Side-chain substitutions in a minibinder against an actinomycete protein

The target was a pyridoxamine 5'-phosphate oxidase N-terminal domain-containing protein from Actinomycetes. Its site was assembled from helices, strands and loops, with nonpolar side chains lying among charged and polar ones.

Target sequence: MGDKINDLDDVSAFTLNLEERERLFELQNECTVCWTNRDGWPVAMPHSFVWDSGRFWVHTTTKRKRVQALRDRPESCVVVTSLGVESGGAMVTAKTRAVVHDGDRDRVRWLLPLFLKRVGMAADDESFRQQMKLLDTPSRVVIEFEPVDVFTYDSSKLRAAVTASGFNNWAQQ

The starting binder, 67 residues long: PVKYADLSKESRQMIFLMLEALRDGNEKRLAELLEQAKREFTEKEQRDVLAMVAKQAEYYGLHDVPQ

The predicted pose of the binder on its target:
Amino acid sequence: MGDKINDLDDVSAFTLNLEERERLFELQNECTVCWTNRDGWPVAMPHSFVWDSGRFWVHTTTKRKRVQALRDRPESCVVVTSLGVESGGAMVTAKTRAVVHDGDRDRVRWLLPLFLKRVGMAADDESFRQQMKLLDTPSRVVIEFEPVDVFTYDSSKLRAAVTASGFNNWAQQ
Amino acid sequence: PVKYADLSKESRQMIFLMLEALRDGNEKRLAELLEQAKREFTEKEQRDVLAMVAKQAEYYGLHDVPQ
Repeated sequence: MGDKINDLDDVSAFTLNLEERERLFELQNECTVCWTNRDGWPVAMPHSFVWDSGRFWVHTTTKRKRVQALRDRPESCVVVTSLGVESGGAMVTAKTRAVVHDGDRDRVRWLLPLFLKRVGMAADDESFRQQMKLLDTPSRVVIEFEPVDVFTYDSSKLRAAVTASGFNNWAQQ
Repeated sequence: PVKYADLSKESRQMIFLMLEALRDGNEKRLAELLEQAKREFTEKEQRDVLAMVAKQAEYYGLHDVPQ
């Protein structure tokens, strides 16, 4: 789990490997997407996502300003944490390159069933059909976020290393 | 928080109708559904329905305009 700590400010040993990242992405279905608006400011909003083929996949209406922003400036960021899905302190922040799949109705129909399963709406046929009717419209667009550089941190690994080193001895008494 | 699958059939149907009205910009229909919910649901059920409508509309990008 954790290494013995030589320097508490050096957290490079407390990262997520590829398997741990993919487990997190299977457990968590919400992320934060960050894009640059036309005035040059970062904007960040929550999205539900699917992790597939090494990419984050989201969907939205083409009418949202973030869609045009990502067409114009595909450099973006996706953040996934363990908050709400497990007690660990896992975080992933990915520099991403976005692809807006304009007009790709087949890609929408590929993503929506996967998405609905992940958010708990595919367990009942009627709910599934209603949600597909709501979402499978001409204005629905899929945005693909390809990770190009990833920073990770797992605070549970730091806590384990601190416990092994004796720094947290007030909790041990 | 309330999970969609744990809501009653009636609540899930109301959520669908409200989201459909919201997606289509049908303000009159949405107002009618809000009044219907006041008559047919407890105050707690109304809050759960509206919270789910708001979450799905934002997280799934159903309405056209940011607030």

All structures and outcomes described here were computed, and none was tested by experiment.

In the starting model, the binder's first helix lay against the target from Asp124 to Thr137. Its third helix reached target Glu30, Phe115, Met121 and Leu135, and the following loop ran past target Thr61 and Arg64. Each step altered the incumbent, the best design up to that point, and substitutions were kept only if the variant outranked it.

The first step made Tyr4Thr/Glu58Gln. Binder Tyr4, in the N-terminal loop, rested on target Met121, while Glu58, in helix 3, grazed target Met45 and Arg64. Predicted binding was unchanged. Threonine still met Met121 and added a hydrogen bond to the backbone of target Gly120, perhaps making up for the missing ring.

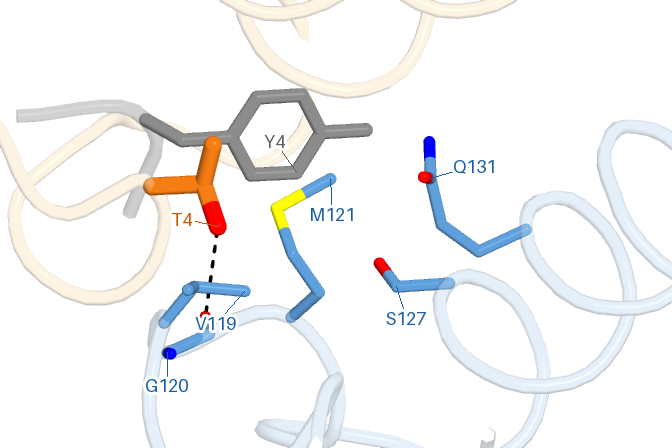
Tyr4Thr, with the old side chain in gray, the new in orange, and target residues including Gly120 and Met121 in blue. Here and below, any dashes link polar atoms that lie close in one sampled model; the text counts only contacts that most of the models share.

Phe16Asn/His63Tyr replaced a helix 1 ring lying against target Gln130 and Leu134, and a loop histidine whose backbone hydrogen-bonded to target Arg64. The predicted effect was neutral. Asn16 traded the Leu134 contact for hydrogen bonds to target Gln130 and Gln131, and Tyr63 preserved the backbone bond.

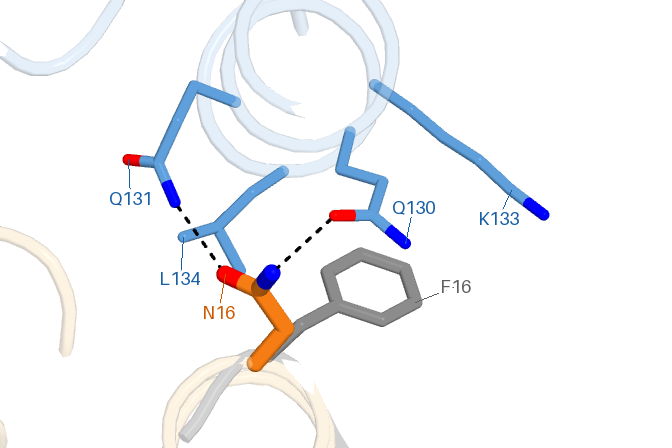
Phe16Asn beside target Gln130, Gln131 and Leu134.

Binder Asp64, in the C-terminal loop, only brushed target Lys63 and Arg64. The substitution Asp64Pro was expected neither to help nor to hurt. Proline stayed lightly in touch with Lys63, and the result suggested that the acid had gained little from its basic neighbors.

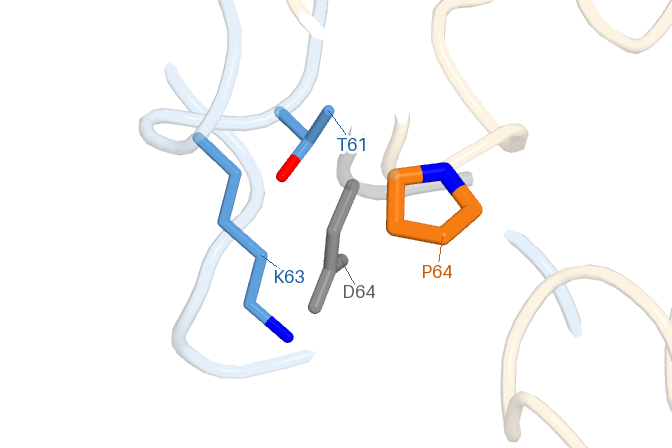
Asp64Pro near target Thr61 and Lys63.

Arg12Ala shortened a helix 1 side chain that formed a salt bridge with target Asp124 and a hydrogen bond with target Ser127. Predicted binding stayed about the same. Alanine made no lasting contact, so the arginine's bonds may have been worth little, as is common when polar groups could equally pair with water.

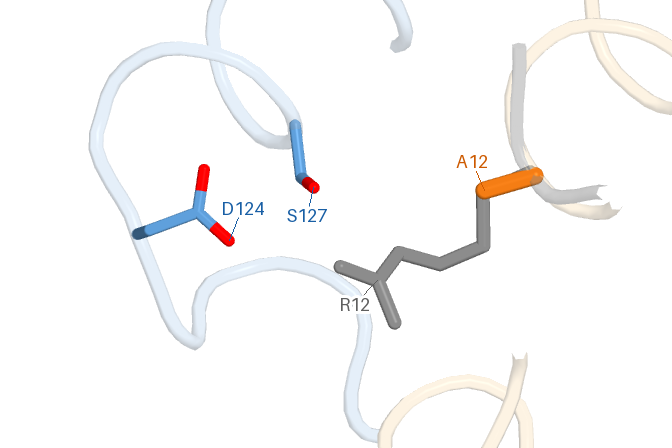
Arg12Ala opposite target Asp124 and Ser127.

Asp64Ser returned to the loop aspartate at the fringe of target Lys63 and Arg64. This variant was a comparable predicted binder. Serine had no regular partner on the target, and a new hydrogen bond from the backbone of binder Glu58 to Arg64 brought no evident advantage.

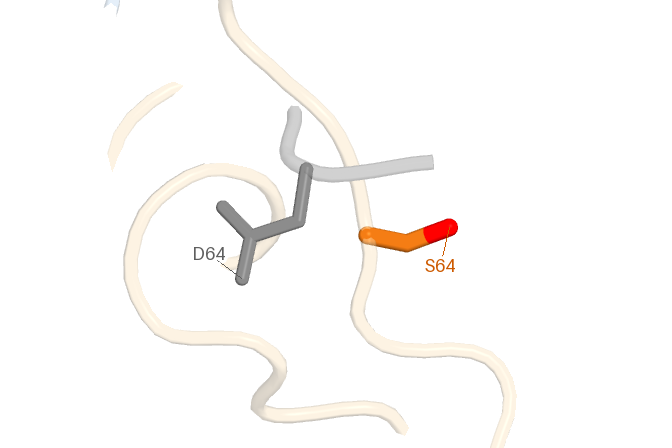
Asp64Ser, with the old binder laid onto the new pose and no target residue near enough to draw.

In helix 3, Lys55His replaced the binder's salt-bridge partner for target Glu30. There was no appreciable change in predicted binding. Histidine did not engage the target steadily, which implied that this ion pair was also dispensable.

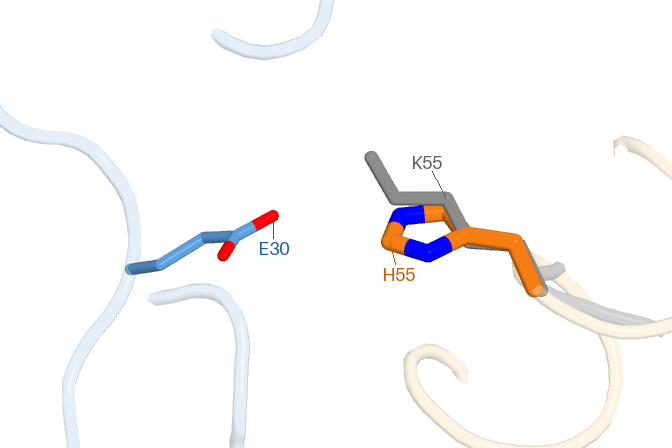
Lys55His and target Glu30.

Phe16His/Glu58Gly altered both the ring against target Gln130 and Leu134 and the glutamate skimming target Met45 and Arg64. The pair left predicted binding where it had been. His16 retained only Gln130, Gly58 made no stable contact, and binder Tyr59 slipped away from target Glu30. The contacts did not explain why these losses cost so little.

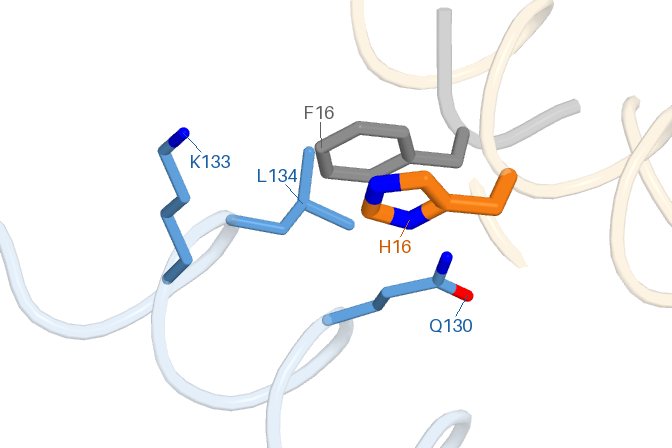
Phe16His among target Gln130, Lys133 and Leu134.

Glu58Pro/Tyr60Phe lay entirely in helix 3. Binder Glu58 was peripheral, whereas Tyr60 nestled among target His59, Phe115, Met121 and Leu135 and bonded through its backbone to target Arg140. The predicted effect was again neutral. Phe60 exchanged His59 for target Leu134 and kept the rest, suggesting that the ring mattered more than its hydroxyl. Proline usually disrupts helices, but may have been tolerated because it lay near the end of this one.

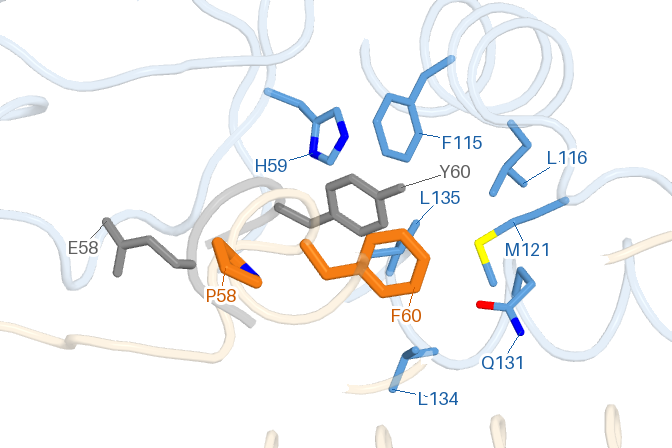
Glu58Pro/Tyr60Phe with target His59, Phe115, Met121, Leu134 and Leu135.

Glu20Asn put a shorter, neutral amide in place of the helix 1 glutamate that paired with target Lys133. Predicted binding was reduced. The variant could not be placed reliably on the target, so its contacts were unknown. The salt bridge may have helped to position helix 1, and asparagine is also a weaker helix former.

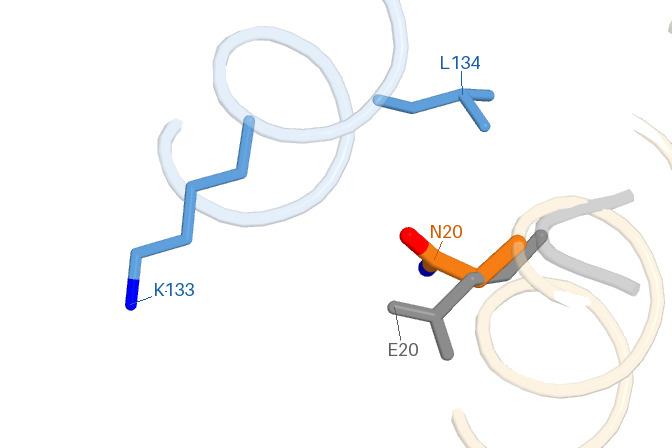
Glu20Asn near target Lys133 and Leu134.

Tyr4Asp introduced a charge where the binder's loop ring had leaned on target Met121. The variant was neither a better nor a poorer predicted binder. Aspartate settled against target Gly120 and Met121, another sign that a small polar residue could serve here.

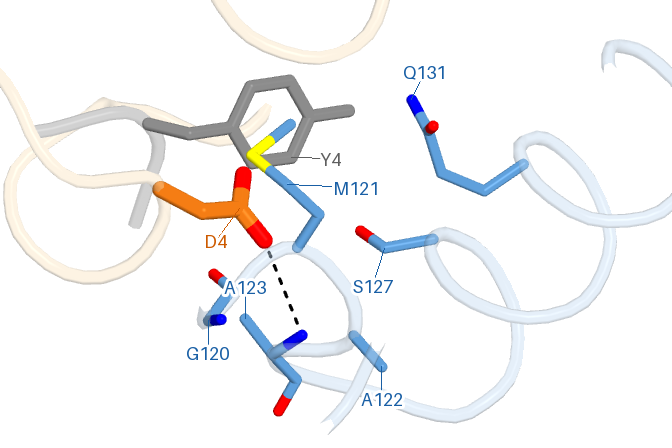
Tyr4Asp alongside target Gly120 and Met121.

Tyr4Leu/Gly61Thr changed the same tyrosine together with the loop glycine just beyond helix 3, which shared a main-chain hydrogen bond with target Thr61. The combination was expected to hurt. Leu4 still touched target Met121. The new threonine lost the main-chain bond, although it bonded to target Thr60, Arg64 and Arg140. Since position 4 had accepted other residues, crowding at position 61 was the likelier cause, but neither substitution was tested alone.

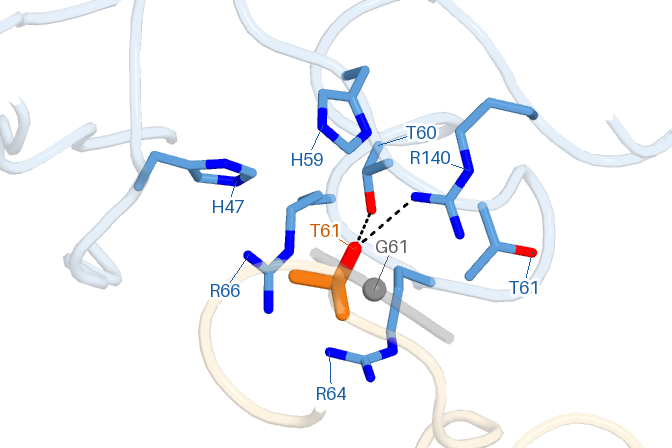
Binder Gly61Thr amid target Thr60, Thr61, Arg64 and Arg140.

With the starting design still the incumbent, His63Gly removed the side chain of a loop residue that held target Arg64 through its backbone. Predicted binding was greatly improved, and the variant became the incumbent. The backbone bond survived, binder Val65 came to rest on Arg64, and binder Gln67 paired its main chain with that of target Lys65. Binder Tyr4 also reached target Ala123. Removing bulk probably allowed the tail to lie along the target, which would fit the lack of gain with tyrosine at this position.

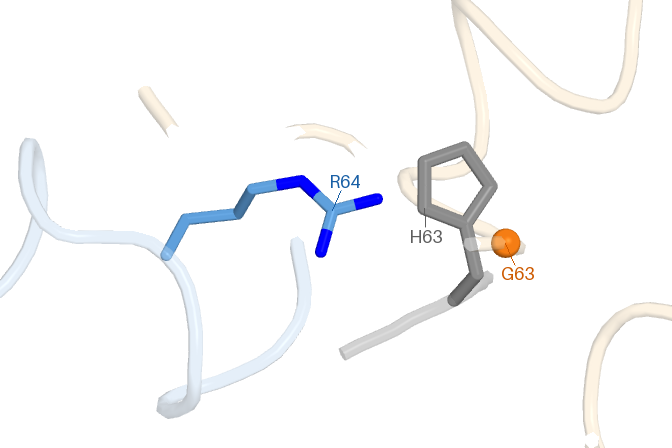
His63Gly next to target Arg64.

On this new background, Leu19Phe enlarged a helix 1 side chain that sat against target Leu134. The result was a much poorer predicted binder. Phenylalanine touched the same leucine, so the contacts alone did not account for the drop. A rigid ring may have fitted badly into a space suited to leucine.

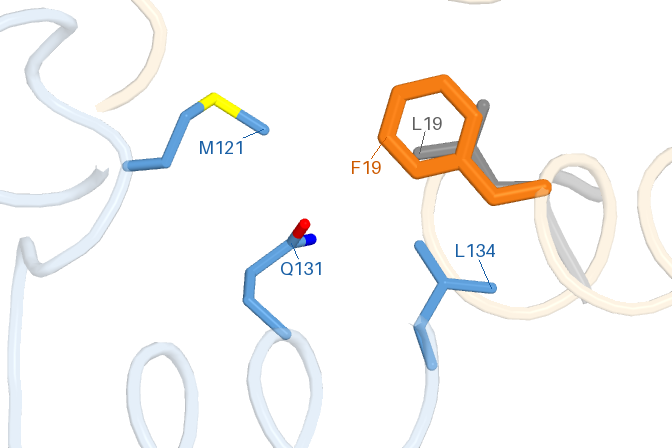
Leu19Phe with target Met121, Gln131 and Leu134.

Gln13Asn/Asp64Gly shortened a helix 1 amide bonded to target Gln130 and removed a loop acid that by then had no steady partner. The predicted effect was positive, and both substitutions were carried forward. Asn13 kept its hydrogen bond. In the binder's tail, Pro66 gained a main-chain bond with target Lys65, while Leu62 and Val65 gave up contacts with target Arg64. Glycine may have eased this rearrangement, but the two contributions could not be separated.

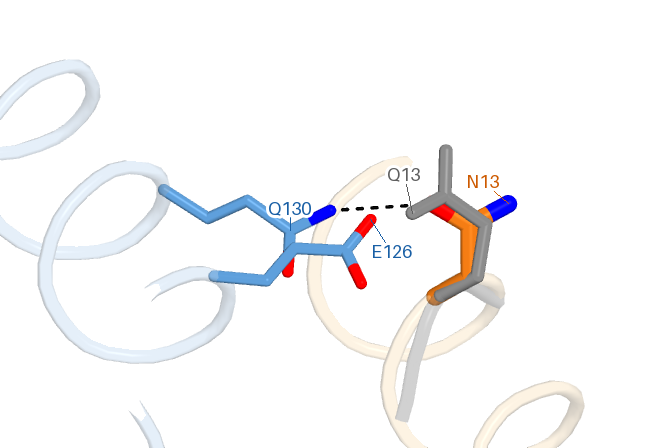
Gln13Asn facing target Glu126 and Gln130.

Tyr59Met replaced a helix 3 ring that lay against target Glu30 and Pro46 and hydrogen-bonded to the glutamate. The substitution was expected to help, and it joined the incumbent. Methionine reached instead to target Phe115 and Val119, while binder Met52 and Lys55 closed onto target Met121. A flexible, nonpolar chain apparently suited this hydrophobic patch, which the tyrosine had not used.

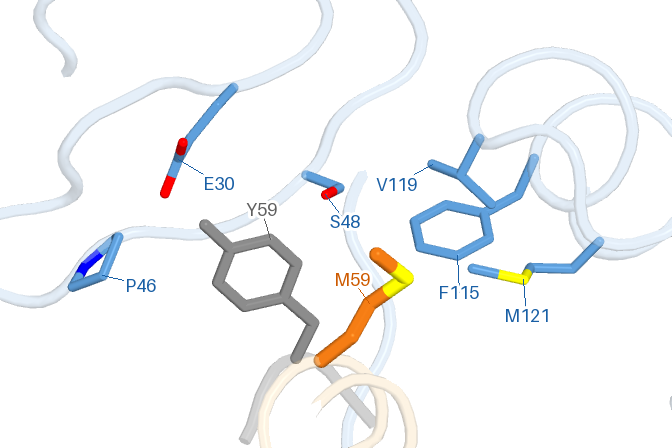
Tyr59Met with target Glu30, Pro46, Phe115 and Val119.

Leu19Phe was then made in the updated incumbent, where the leucine still met target Leu134. Predicted binding was sharply reduced. The ring kept that contact, but binder Met52 and Lys55 left target Met121, and Met59 lost target Phe115. Extra bulk on helix 1 seemed to disturb the seating of helix 3.

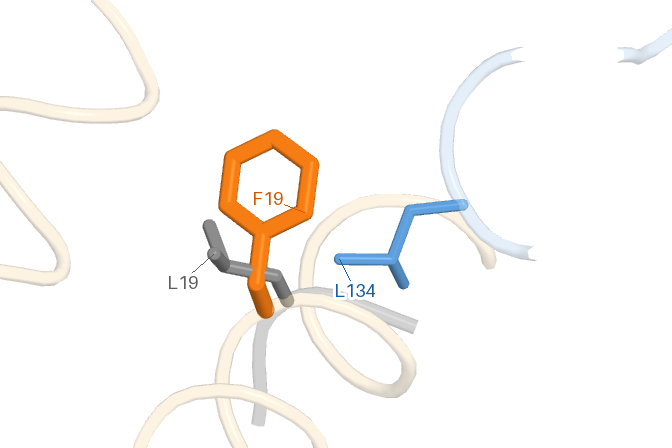
Leu19Phe against target Leu134.

Arg12Met/Leu62Asp exchanged the helix 1 arginine engaging target Ala123 and Asp124, and a loop leucine covering target Leu134. The predicted effect was strongly negative. The binder shifted on the target, and Met12 found no consistent partner. Asp62 abandoned Leu134 for a salt bridge with target Arg140 and hydrogen bonds to target Lys63, Thr137 and Ser139. Because Arg12Ala had been tolerated earlier, suspicion fell on the lost nonpolar contact at position 62, although that substitution was never isolated.

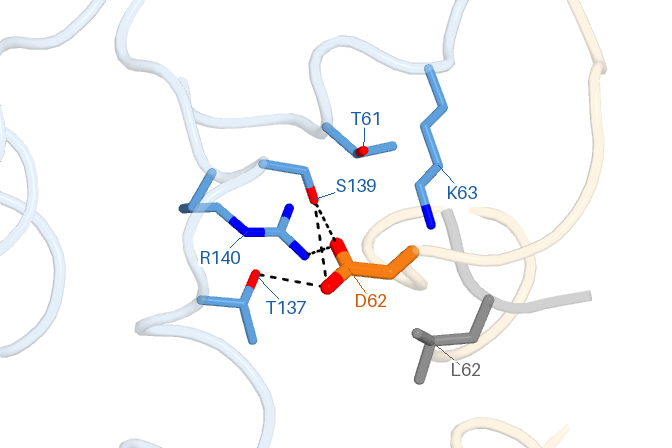
Leu62Asp near target Lys63, Thr137, Ser139 and Arg140, with the old binder laid onto the new pose.

Gly63Ser added a small side chain where the binder's backbone bonded to target Arg64. Predicted binding was essentially unchanged, and glycine stayed. Serine made only glancing contact with Arg64, so smallness, more than that bond or any conformation unique to glycine, appeared to matter here.

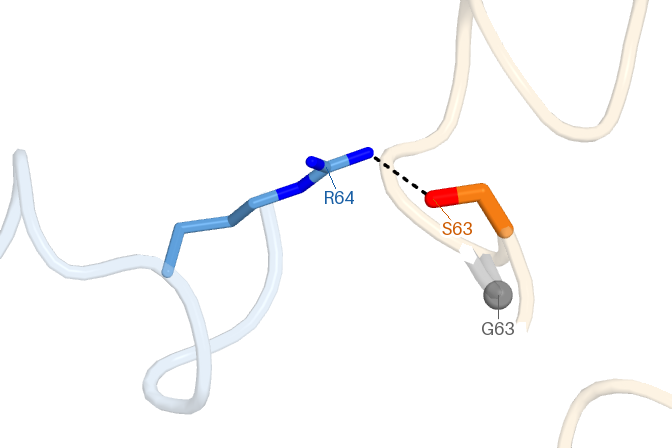
Gly63Ser beside target Arg64.

Phe16Ser removed the helix 1 ring, which now spanned target Gln130, Lys133 and Leu134. As a predicted binder, the variant was about level with the incumbent and did not replace it. Serine touched only Gln130, and binder Tyr60 picked up target His59. As with asparagine and histidine, losing the phenyl ring seemed to cost little.

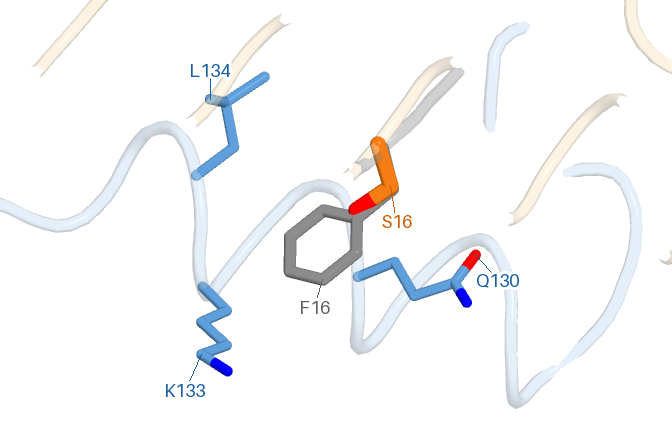
Phe16Ser with target Gln130, Lys133 and Leu134.

The best design overall carried Gln13Asn/Tyr59Met/His63Gly/Asp64Gly. It was a far better predicted binder than the starting design, and its interface was modelled with confidence.

Its sequence: PVKYADLSKESRNMIFLMLEALRDGNEKRLAELLEQAKREFTEKEQRDVLAMVAKQAEMYGLGGVPQ

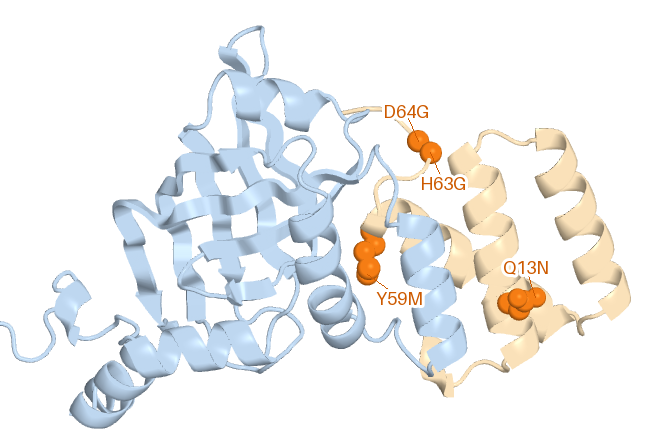
The whole final complex, with the target in pale blue, the binder in pale orange, and side chains that differ from the start as orange spheres.

Taken together, the predictions favored a binder that covered the target's nonpolar surface with well-fitted side chains. These were methionine at position 59 for target Phe115 and Val119, an aromatic ring at 60 for target Phe115 and Leu135, and leucine at 19, and probably at 62, for target Leu134. They also favored glutamate at 20 opposite target Lys133, and a small residue at 63, with the tail offering its backbone to target Arg64, Lys65 and Arg66. Asn13 and Gly64 were favored as a pair.

Binder positions 4, 12, 16, 55 and 58 tolerated change, even where a salt bridge was lost. The substitutions to avoid were phenylalanine at 19, asparagine at 20, a return to bulk at 63 and, less certainly, threonine at 61 and aspartate at 62. In the variants carrying those last two, added polar bonds did not rescue predicted binding, which appeared to depend more on nonpolar fit and a close approach of the two backbones.